User: The target is the archaeal Cyclophilin TM1367-like domain-containing protein.

Target sequence: MSVSRIRLTLELKGKGRCECEFARHLAPLTVGSILRALPIEGRAHRYDGLFIYMETGLAVGREKQRDEFKRGDIGFMVANGAVCIFLKDIKGMMFNPLGRVVSNMDVLESTSAGDVLLLASA

Starting binder: MTIKEVIKKLHFSDNEEEMEKAFELLDYMKEEGMYEELKEILKELIEISKKVMPEYVELLEEFLEEVQ

In silico complex, binder last:
Amino acid sequence: MSVSRIRLTLELKGKGRCECEFARHLAPLTVGSILRALPIEGRAHRYDGLFIYMETGLAVGREKQRDEFKRGDIGFMVANGAVCIFLKDIKGMMFNPLGRVVSNMDVLESTSAGDVLLLASA
Amino acid sequence: MTIKEVIKKLHFSDNEEEMEKAFELLDYMKEEGMYEELKEILKELIEISKKVMPEYVELLEEFLEEVQ
């Protein structure tokens, strides 16, 4: 496994799987906490058409936060302890940056209430 | 200047791009099979981090375990 960039799978159960890449330098402590907790399973939530997220149960603080993200980026929402995947470009909300979806992003467009997300080692 | 000295300089930088390069150099050493040198660097980074960046110690210890 690469120390600097880590490949993970994000499965939308029953609908498909995408590949993600986390980068430790973006938020080393947050990324490390997530990796120690893998696999992480959670119910999918939508914030309008802007992003989907899954709560992780992790109590991680603010780390190198950004307020601008692009479609396919992945961030951590500190208030909810949640991994977020951006469906559209977004400005003005603060997240710890984690990485990005690298393949099969379109699967996530079909996310609906009651779906389950599974984040796991690739 | 040795790879060890470069990694230590970049790792303790406040610069995001330099921190990225430090992690990439650790990867490079692992890919090249430089395991003994990698262990030495990680042990030194851990000892320095205990004083300067204690929040990173656990992360570095995980890397060291992976190499051993």
């Amino acid at each position: 496994m690469s120390v600097s960039r880590i490949r993970l799978t994000l499965e939308l159960k029953g609908k498909g799987r995408c590949e993600c890449e986390f980068a430790r330098h973006l938020a080393p402590l947050t990324v490390g906490s997530i990796l120690r907790a893998l696999p992480i399973e959670g119910r999918a939530h939508r914030y309008d058409g802007l992003f989907i997220y899954m709560e992780t149960g992790l109590a991680v603080g603010r780390e190198k936060q950004r307020d601008e993200f692009k479609r396919g980026d992945i961030g951590f929402m500190v208030a909810n302890g949640a991994v977020c995947i951006f469906l559209k470009d977004i400005k003005g909300m603060m997240f710890n940056p984690l990485g990005r979806v690298v393949s099969n992003m379109d699967v996530l467009e079909s996310t609906s209430a009651g779906d389950v997300l599974l984040l796991a080692s690739a | 200047m040795t790879i060890k000295e470069v990694i230590k300089k970049l790792h303790f930088s406040d610069n995001e791009e330099e921190m990225e390069k430090a992690f990439e150099l650790l990867d490079y050493m692992k890919e090249e099979g430089m395991y003994e040198e990698l262990k030495e660097i990680l042990k030194e980074l851990i000892e320095i981090s205990k004083k300067v960046m204690p929040e990173y110690v656990e992360l570095l210890e995980e890397f060291l375990e992976e190499v051993q």

All structures and effects on binding are computed by a model, not measured. What does changing the binder's Phe23 to Met and Asp27 to Gln do?

Reply: The variant ranks lower than the starting design, which remains the baseline. Neither has a reliable placement on the target, so contacts cannot explain the difference.

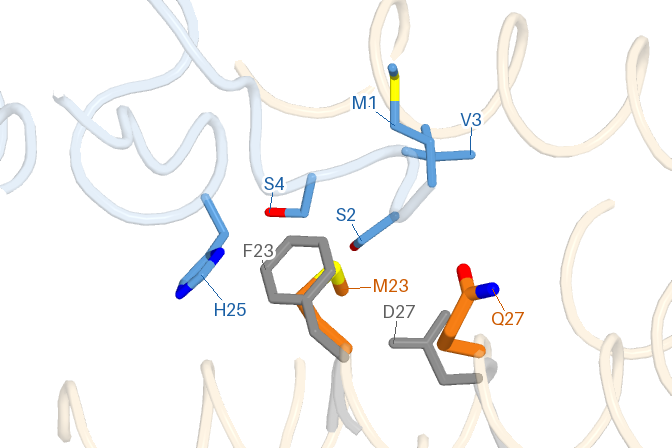
Phe23 to Met and Asp27 to Gln near target Ser2, Val3 and His25, with the old binder overlaid on the new pose (old side chains gray, new orange, target residues blue). Each close-up shows one of several predicted models, with close polar atoms joined by dashes; the discussion ignores those that don't recur across predictions.

User: What about Met19 to Val and Glu24 to Phe?

Reply: These helix 2 substitutions are predicted to diminish binding and are dropped. The binder's placement is still uncertain.

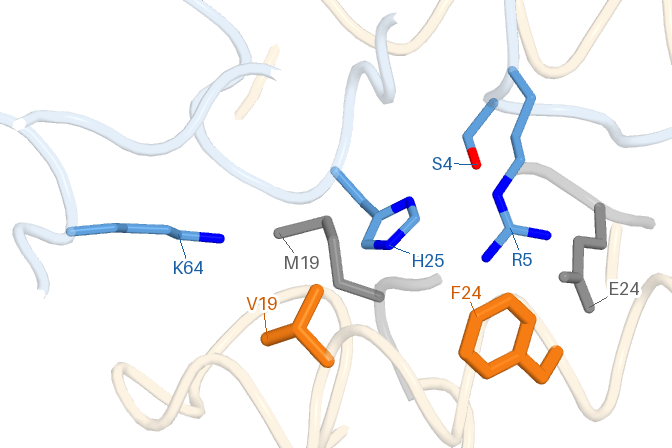
Met19 to Val and Glu24 to Phe near target Ser4, Arg5, His25 and Lys64.

User: Ile3 to Val and Glu62 to Asp?

Reply: The pair is predicted to be neutral, so the baseline stays. Both shorten a side chain while preserving its chemistry, in helices 1 and 4 respectively.

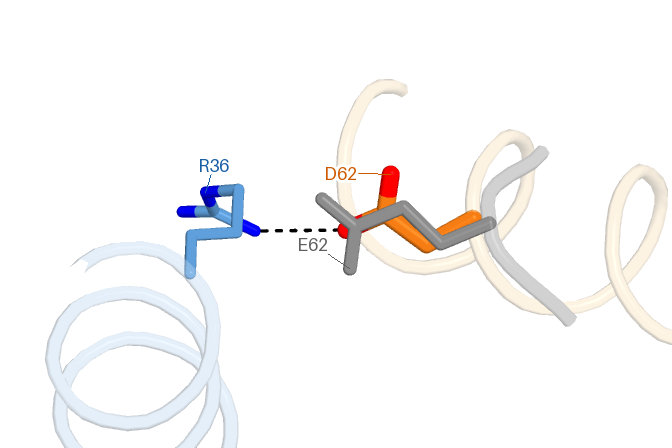
Glu62 to Asp near target Arg36.

User: Phe23 to Tyr and Glu58 to Lys?

Reply: The predicted effect is negative, and neither is kept. Helix 2 gains a hydroxyl and a helix 4 charge reverses, but there is no dependable pose to interpret.

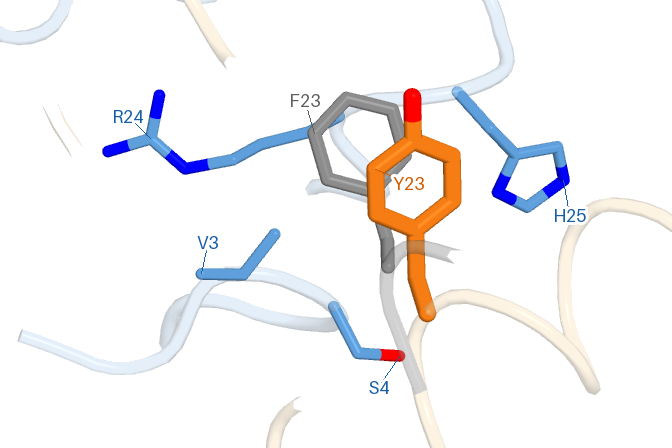
Phe23 to Tyr near target Val3, Ser4, Arg24 and His25.

User: Leu59 to Met and Glu62 to Leu?

Reply: This variant ranks lower and is set aside. Making helix 4 more hydrophobic this way leaves the pose unresolved.

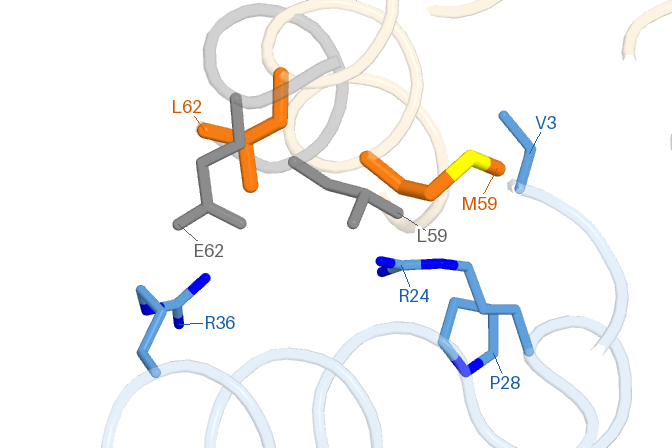
Leu59 to Met and Glu62 to Leu near target Val3, Arg24, Pro28 and Arg36.

User: Asp27 to Gly and Phe63 to Asn?

Reply: Predicted affinity is about the same, and the baseline stands. Removing an acid from helix 2 and a ring from helix 4 yields no trustworthy placement.

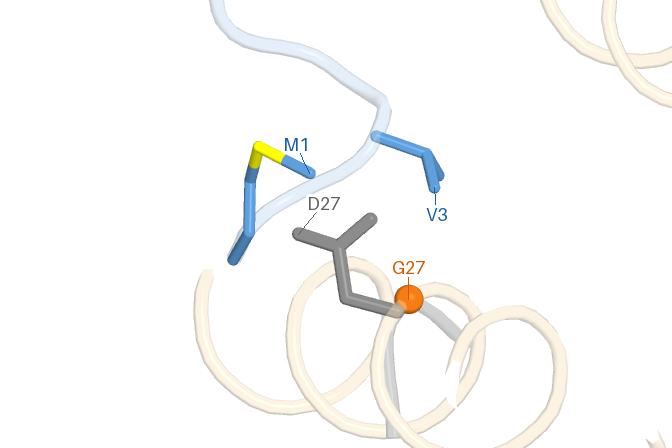
Asp27 to Gly near target Met1 and Val3, with the old binder overlaid on the new pose.

User: Glu24 to Asp and Phe63 to Tyr?

Reply: Together they are predicted to boost binding greatly, and this becomes the baseline. A defined pose emerges: Asp24 on binder helix 2 forms a salt bridge with target Arg5, while Tyr63 on helix 4 rests against target Val3 and Ser4. The shorter acid may position its charge better, and tyrosine may suit this partly polar loop, but neither substitution is tested alone.

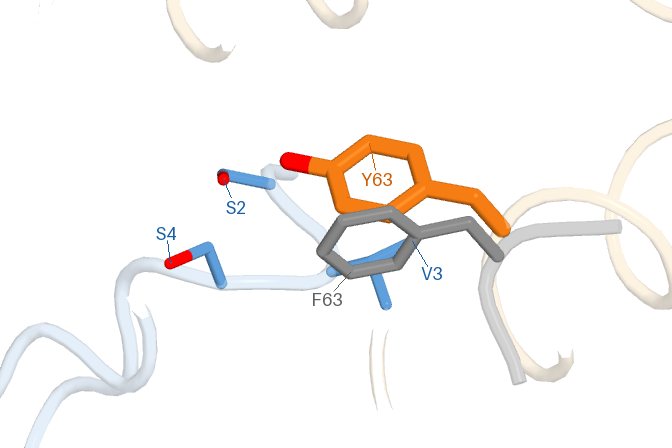
Phe63 to Tyr near target Ser2, Val3 and Ser4, with the old binder overlaid on the new pose.

User: What does Leu26 to Met do?

Reply: It is predicted to be strongly deleterious and is discarded. Neither side chain at this helix 2 position touches the target consistently. Target Ser4 loses contact with binder Tyr63 and gains binder Phe23, so the effect may be indirect, through altered helix packing.

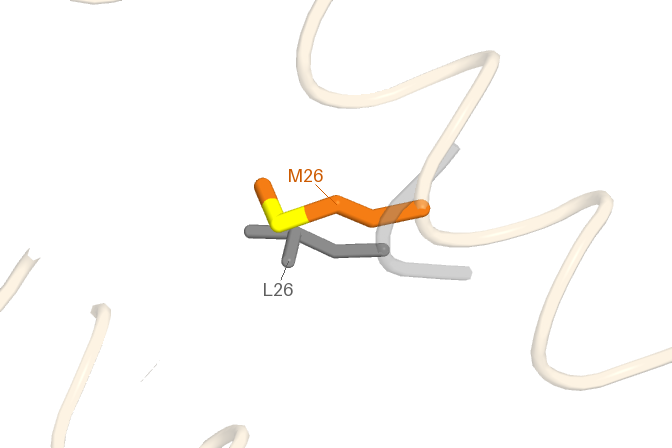
Leu26 to Met, with no target residue close enough to draw.

User: Glu55 to Ala and Tyr63 to Phe?

Reply: Predicted affinity is much lower, so the baseline holds. On binder helix 4, Ala55 keeps the glutamate's contact with target Leu29 but loses target Pro28. Binder Phe63 meets target Val3 and Arg24 instead of Val3 and Ser4. Either substitution could be responsible.

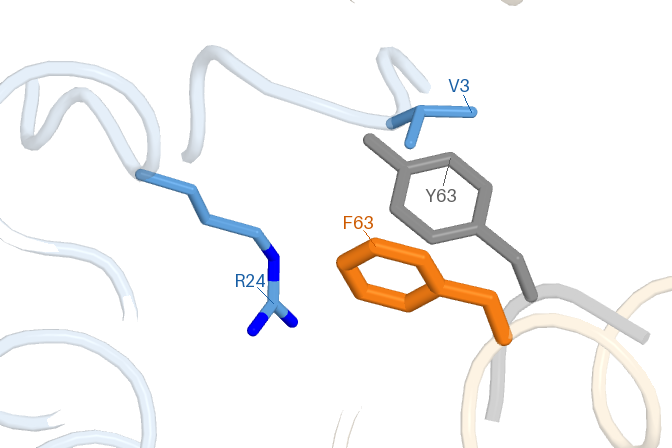
Tyr63 to Phe near target Val3 and Arg24, with the old binder overlaid on the new pose.

User: Tyr56 to Ile and Leu59 to Pro?

Reply: The variant ranks far lower and is dropped, its placement now uncertain. In the baseline, Tyr56 hydrogen-bonds to the backbone of target His25 and lies against that residue and target Pro28. Binder Leu59 nestles among target Val3, Ser4, Arg24 and His25. Isoleucine's side chain cannot hydrogen-bond, and proline probably distorts helix 4, though their effects cannot be separated.

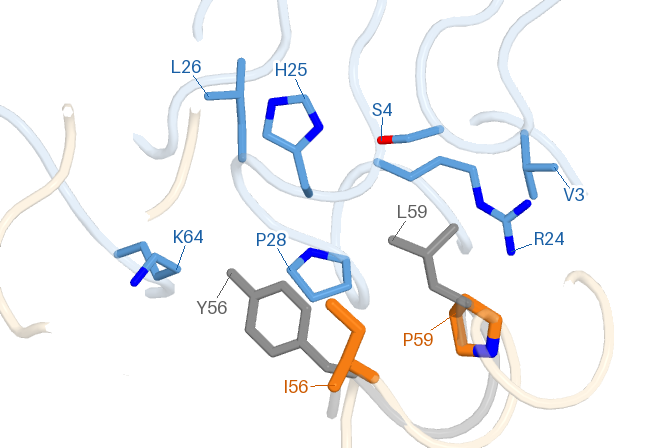
Tyr56 to Ile and Leu59 to Pro, overlaid on the earlier pose near target Val3, Arg24, His25 and Pro28.

User: Glu62 to Trp?

Reply: This is predicted to diminish binding sharply, so Glu62 stays. The glutamate forms a salt bridge with target Arg24, which a bulky neutral ring cannot replace. That may be why the variant has no reliable pose.

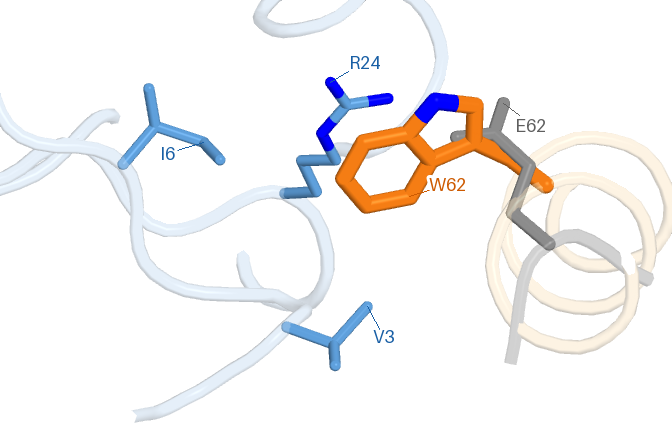
Glu62 to Trp near target Val3, Ile6 and Arg24.

User: Tyr63 to Glu?

Reply: The predicted effect is strongly negative, and Tyr63 is retained. Without its ring against target Val3 and Ser4, the pose becomes uncertain. A charged group is probably a poor cover for the nonpolar valine.

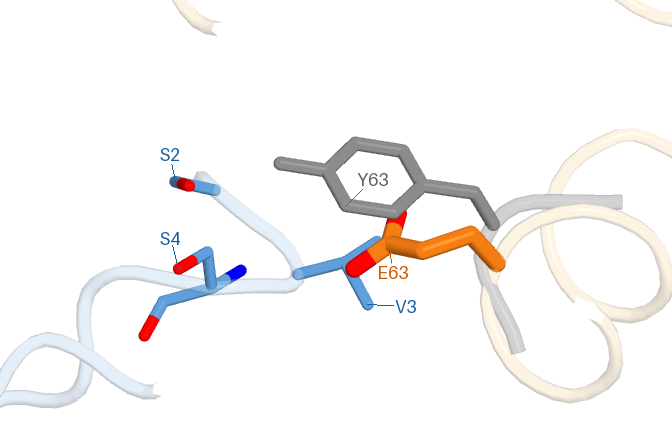
Tyr63 to Glu, overlaid on the earlier pose near target Ser2, Val3 and Ser4.

User: Glu55 to Ala and Glu62 to Asp?

Reply: The pair is predicted to be beneficial and enters the baseline. Binder Ala55 again touches target Leu29 without reaching Pro28, while binder Asp62 preserves the salt bridge to target Arg24. The contacts do not explain the gain. Still, since alanine is acceptable here, Tyr63 to Phe is the likelier cause of the earlier drop involving Ala55.

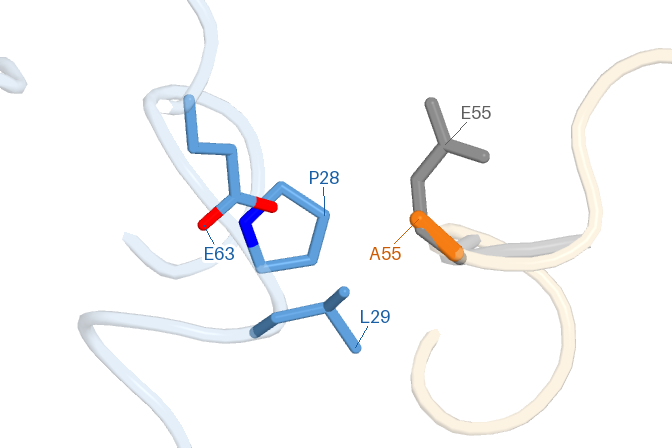
Glu55 to Ala near target Pro28, Leu29 and Glu63.

User: Glu66 to Val?

Reply: It ranks about level and is not adopted. Glu66, on binder helix 4, leans on target Val3, which the new valine only grazes. Binder Lys30 gains a hydrogen bond to the backbone of target Met1, perhaps compensating.

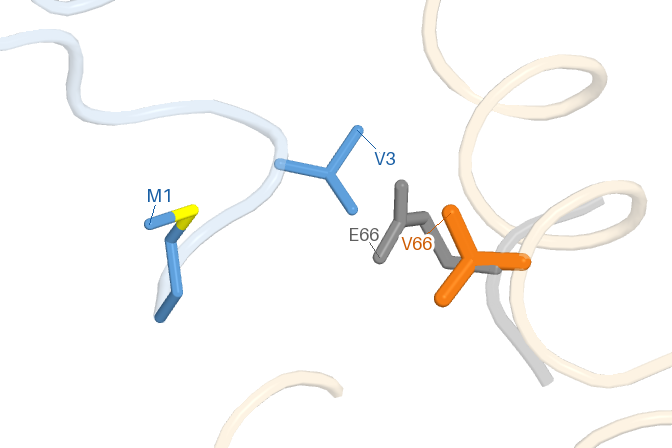
Glu66 to Val near target Met1 and Val3.

User: Glu20 to Thr and Asp27 to Leu?

Reply: Predicted affinity is far lower, and both helix 2 substitutions are discarded. Binder Thr20 stays against target His25 and adds a hydrogen bond to it, but loses the salt bridge to target Arg5. Binder Leu27 trades a hydrogen bond with target Ser2 for packing along target Met1, Ser2 and Val3. Target Val3 also gains binder Phe23 and loses binder Glu66, while target Ser4 loses binder Tyr63. The new contacts seemingly cannot make up for the lost polar pairings.

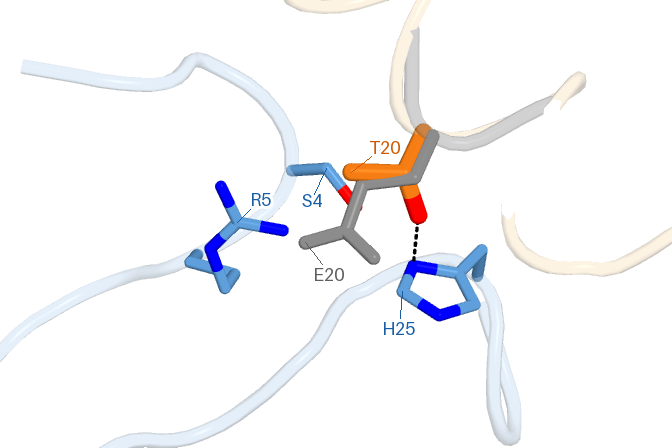
Glu20 to Thr near target Ser4, Arg5 and His25, with the old binder overlaid on the new pose.

User: Glu18 to Asp?

Reply: It ranks higher and is carried forward. Neither acid at this helix 2 position makes a lasting target contact. However, binder Asp14 gains a salt bridge with target Lys64, and binder Glu16 now meets target Leu26 and Arg66, although binder Tyr63 leaves target Ser4. The shorter side chain may help this end of the helix settle closer.

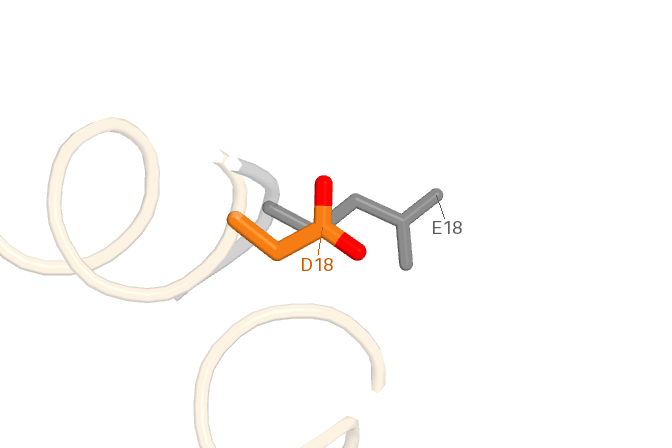
Glu18 to Asp, with no target residue near enough to show.

User: The binder's Met1 to Pro and Glu61 to Asn?

Reply: The predicted effect is positive, making this the baseline. Neither position, at the N-terminus or in helix 4, steadily engages the target before or after. Binder Tyr63 regains target Ser4, but the contacts otherwise offer little explanation.

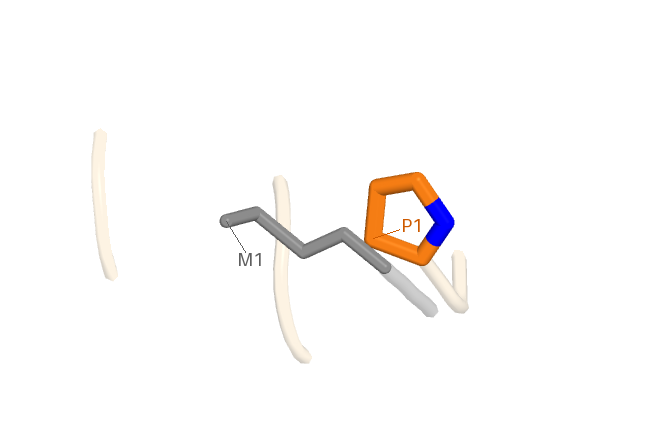
Met1 to Pro, with no target residue within drawing range.

User: Leu59 to Gln?

Reply: It is predicted to be highly deleterious, so leucine stays. Glutamine keeps target Arg24 and reaches Pro28, but gives up target Val3, Ser4 and His25. The binder also loses its Asp62 salt bridge, Lys30 hydrogen bond and Glu16 packing against target Arg66, despite new contacts from its Phe23 and Asp27. A polar amide probably fits this snug site poorly and shifts the interface.

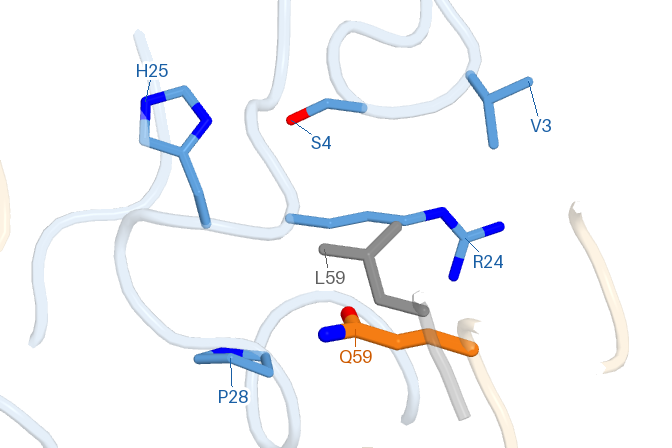
Leu59 to Gln near target Val3, Ser4, Arg24, His25 and Pro28.

User: Which design ranks highest overall, and what does this target want?

Reply: The best design carries Met1 to Pro, Glu18 to Asp, Glu24 to Asp, Glu55 to Ala, Glu61 to Asn, Glu62 to Asp and Phe63 to Tyr. It ranks far above the start, with a confidently predicted interface.

Final binder: PTIKEVIKKLHFSDNEEDMEKAFDLLDYMKEEGMYEELKEILKELIEISKKVMPAYVELLNDYLEEVQ

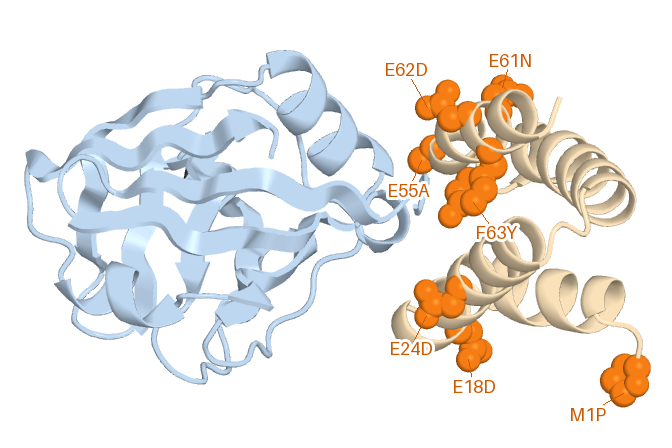
The final complex, with the target pale blue, the binder pale orange and side chains that differ from the start as orange spheres.

The predictions favor a nonpolar and aromatic center on binder helix 4. Leu59 fits between the target's N-terminal loop and its Arg24 and His25, Tyr63 covers target Val3 and Ser4, and Tyr56 hydrogen-bonds to the target's His25 backbone. A small Ala55 suffices beside target Leu29.

Around that center, they favor binder acids facing the target's basic residues: Asp14 with Lys64, Glu16 with Arg66, Glu20 and Asp24 with Arg5, Glu58 with Arg36, and Asp62 with Arg24. Binder Asp27 and Lys30 add hydrogen bonds to target Ser2 and the Met1 backbone, respectively. Several of these pairings rest on the modelled structure alone. Away from direct contact, the binder does better with Leu26 and Asp18.

The predictions disfavor glutamine at binder position 59, tryptophan at 62, methionine at 26, and glutamate or probably phenylalanine at 63. They also argue against combining Ile56 with Pro59, or Thr20 with Leu27.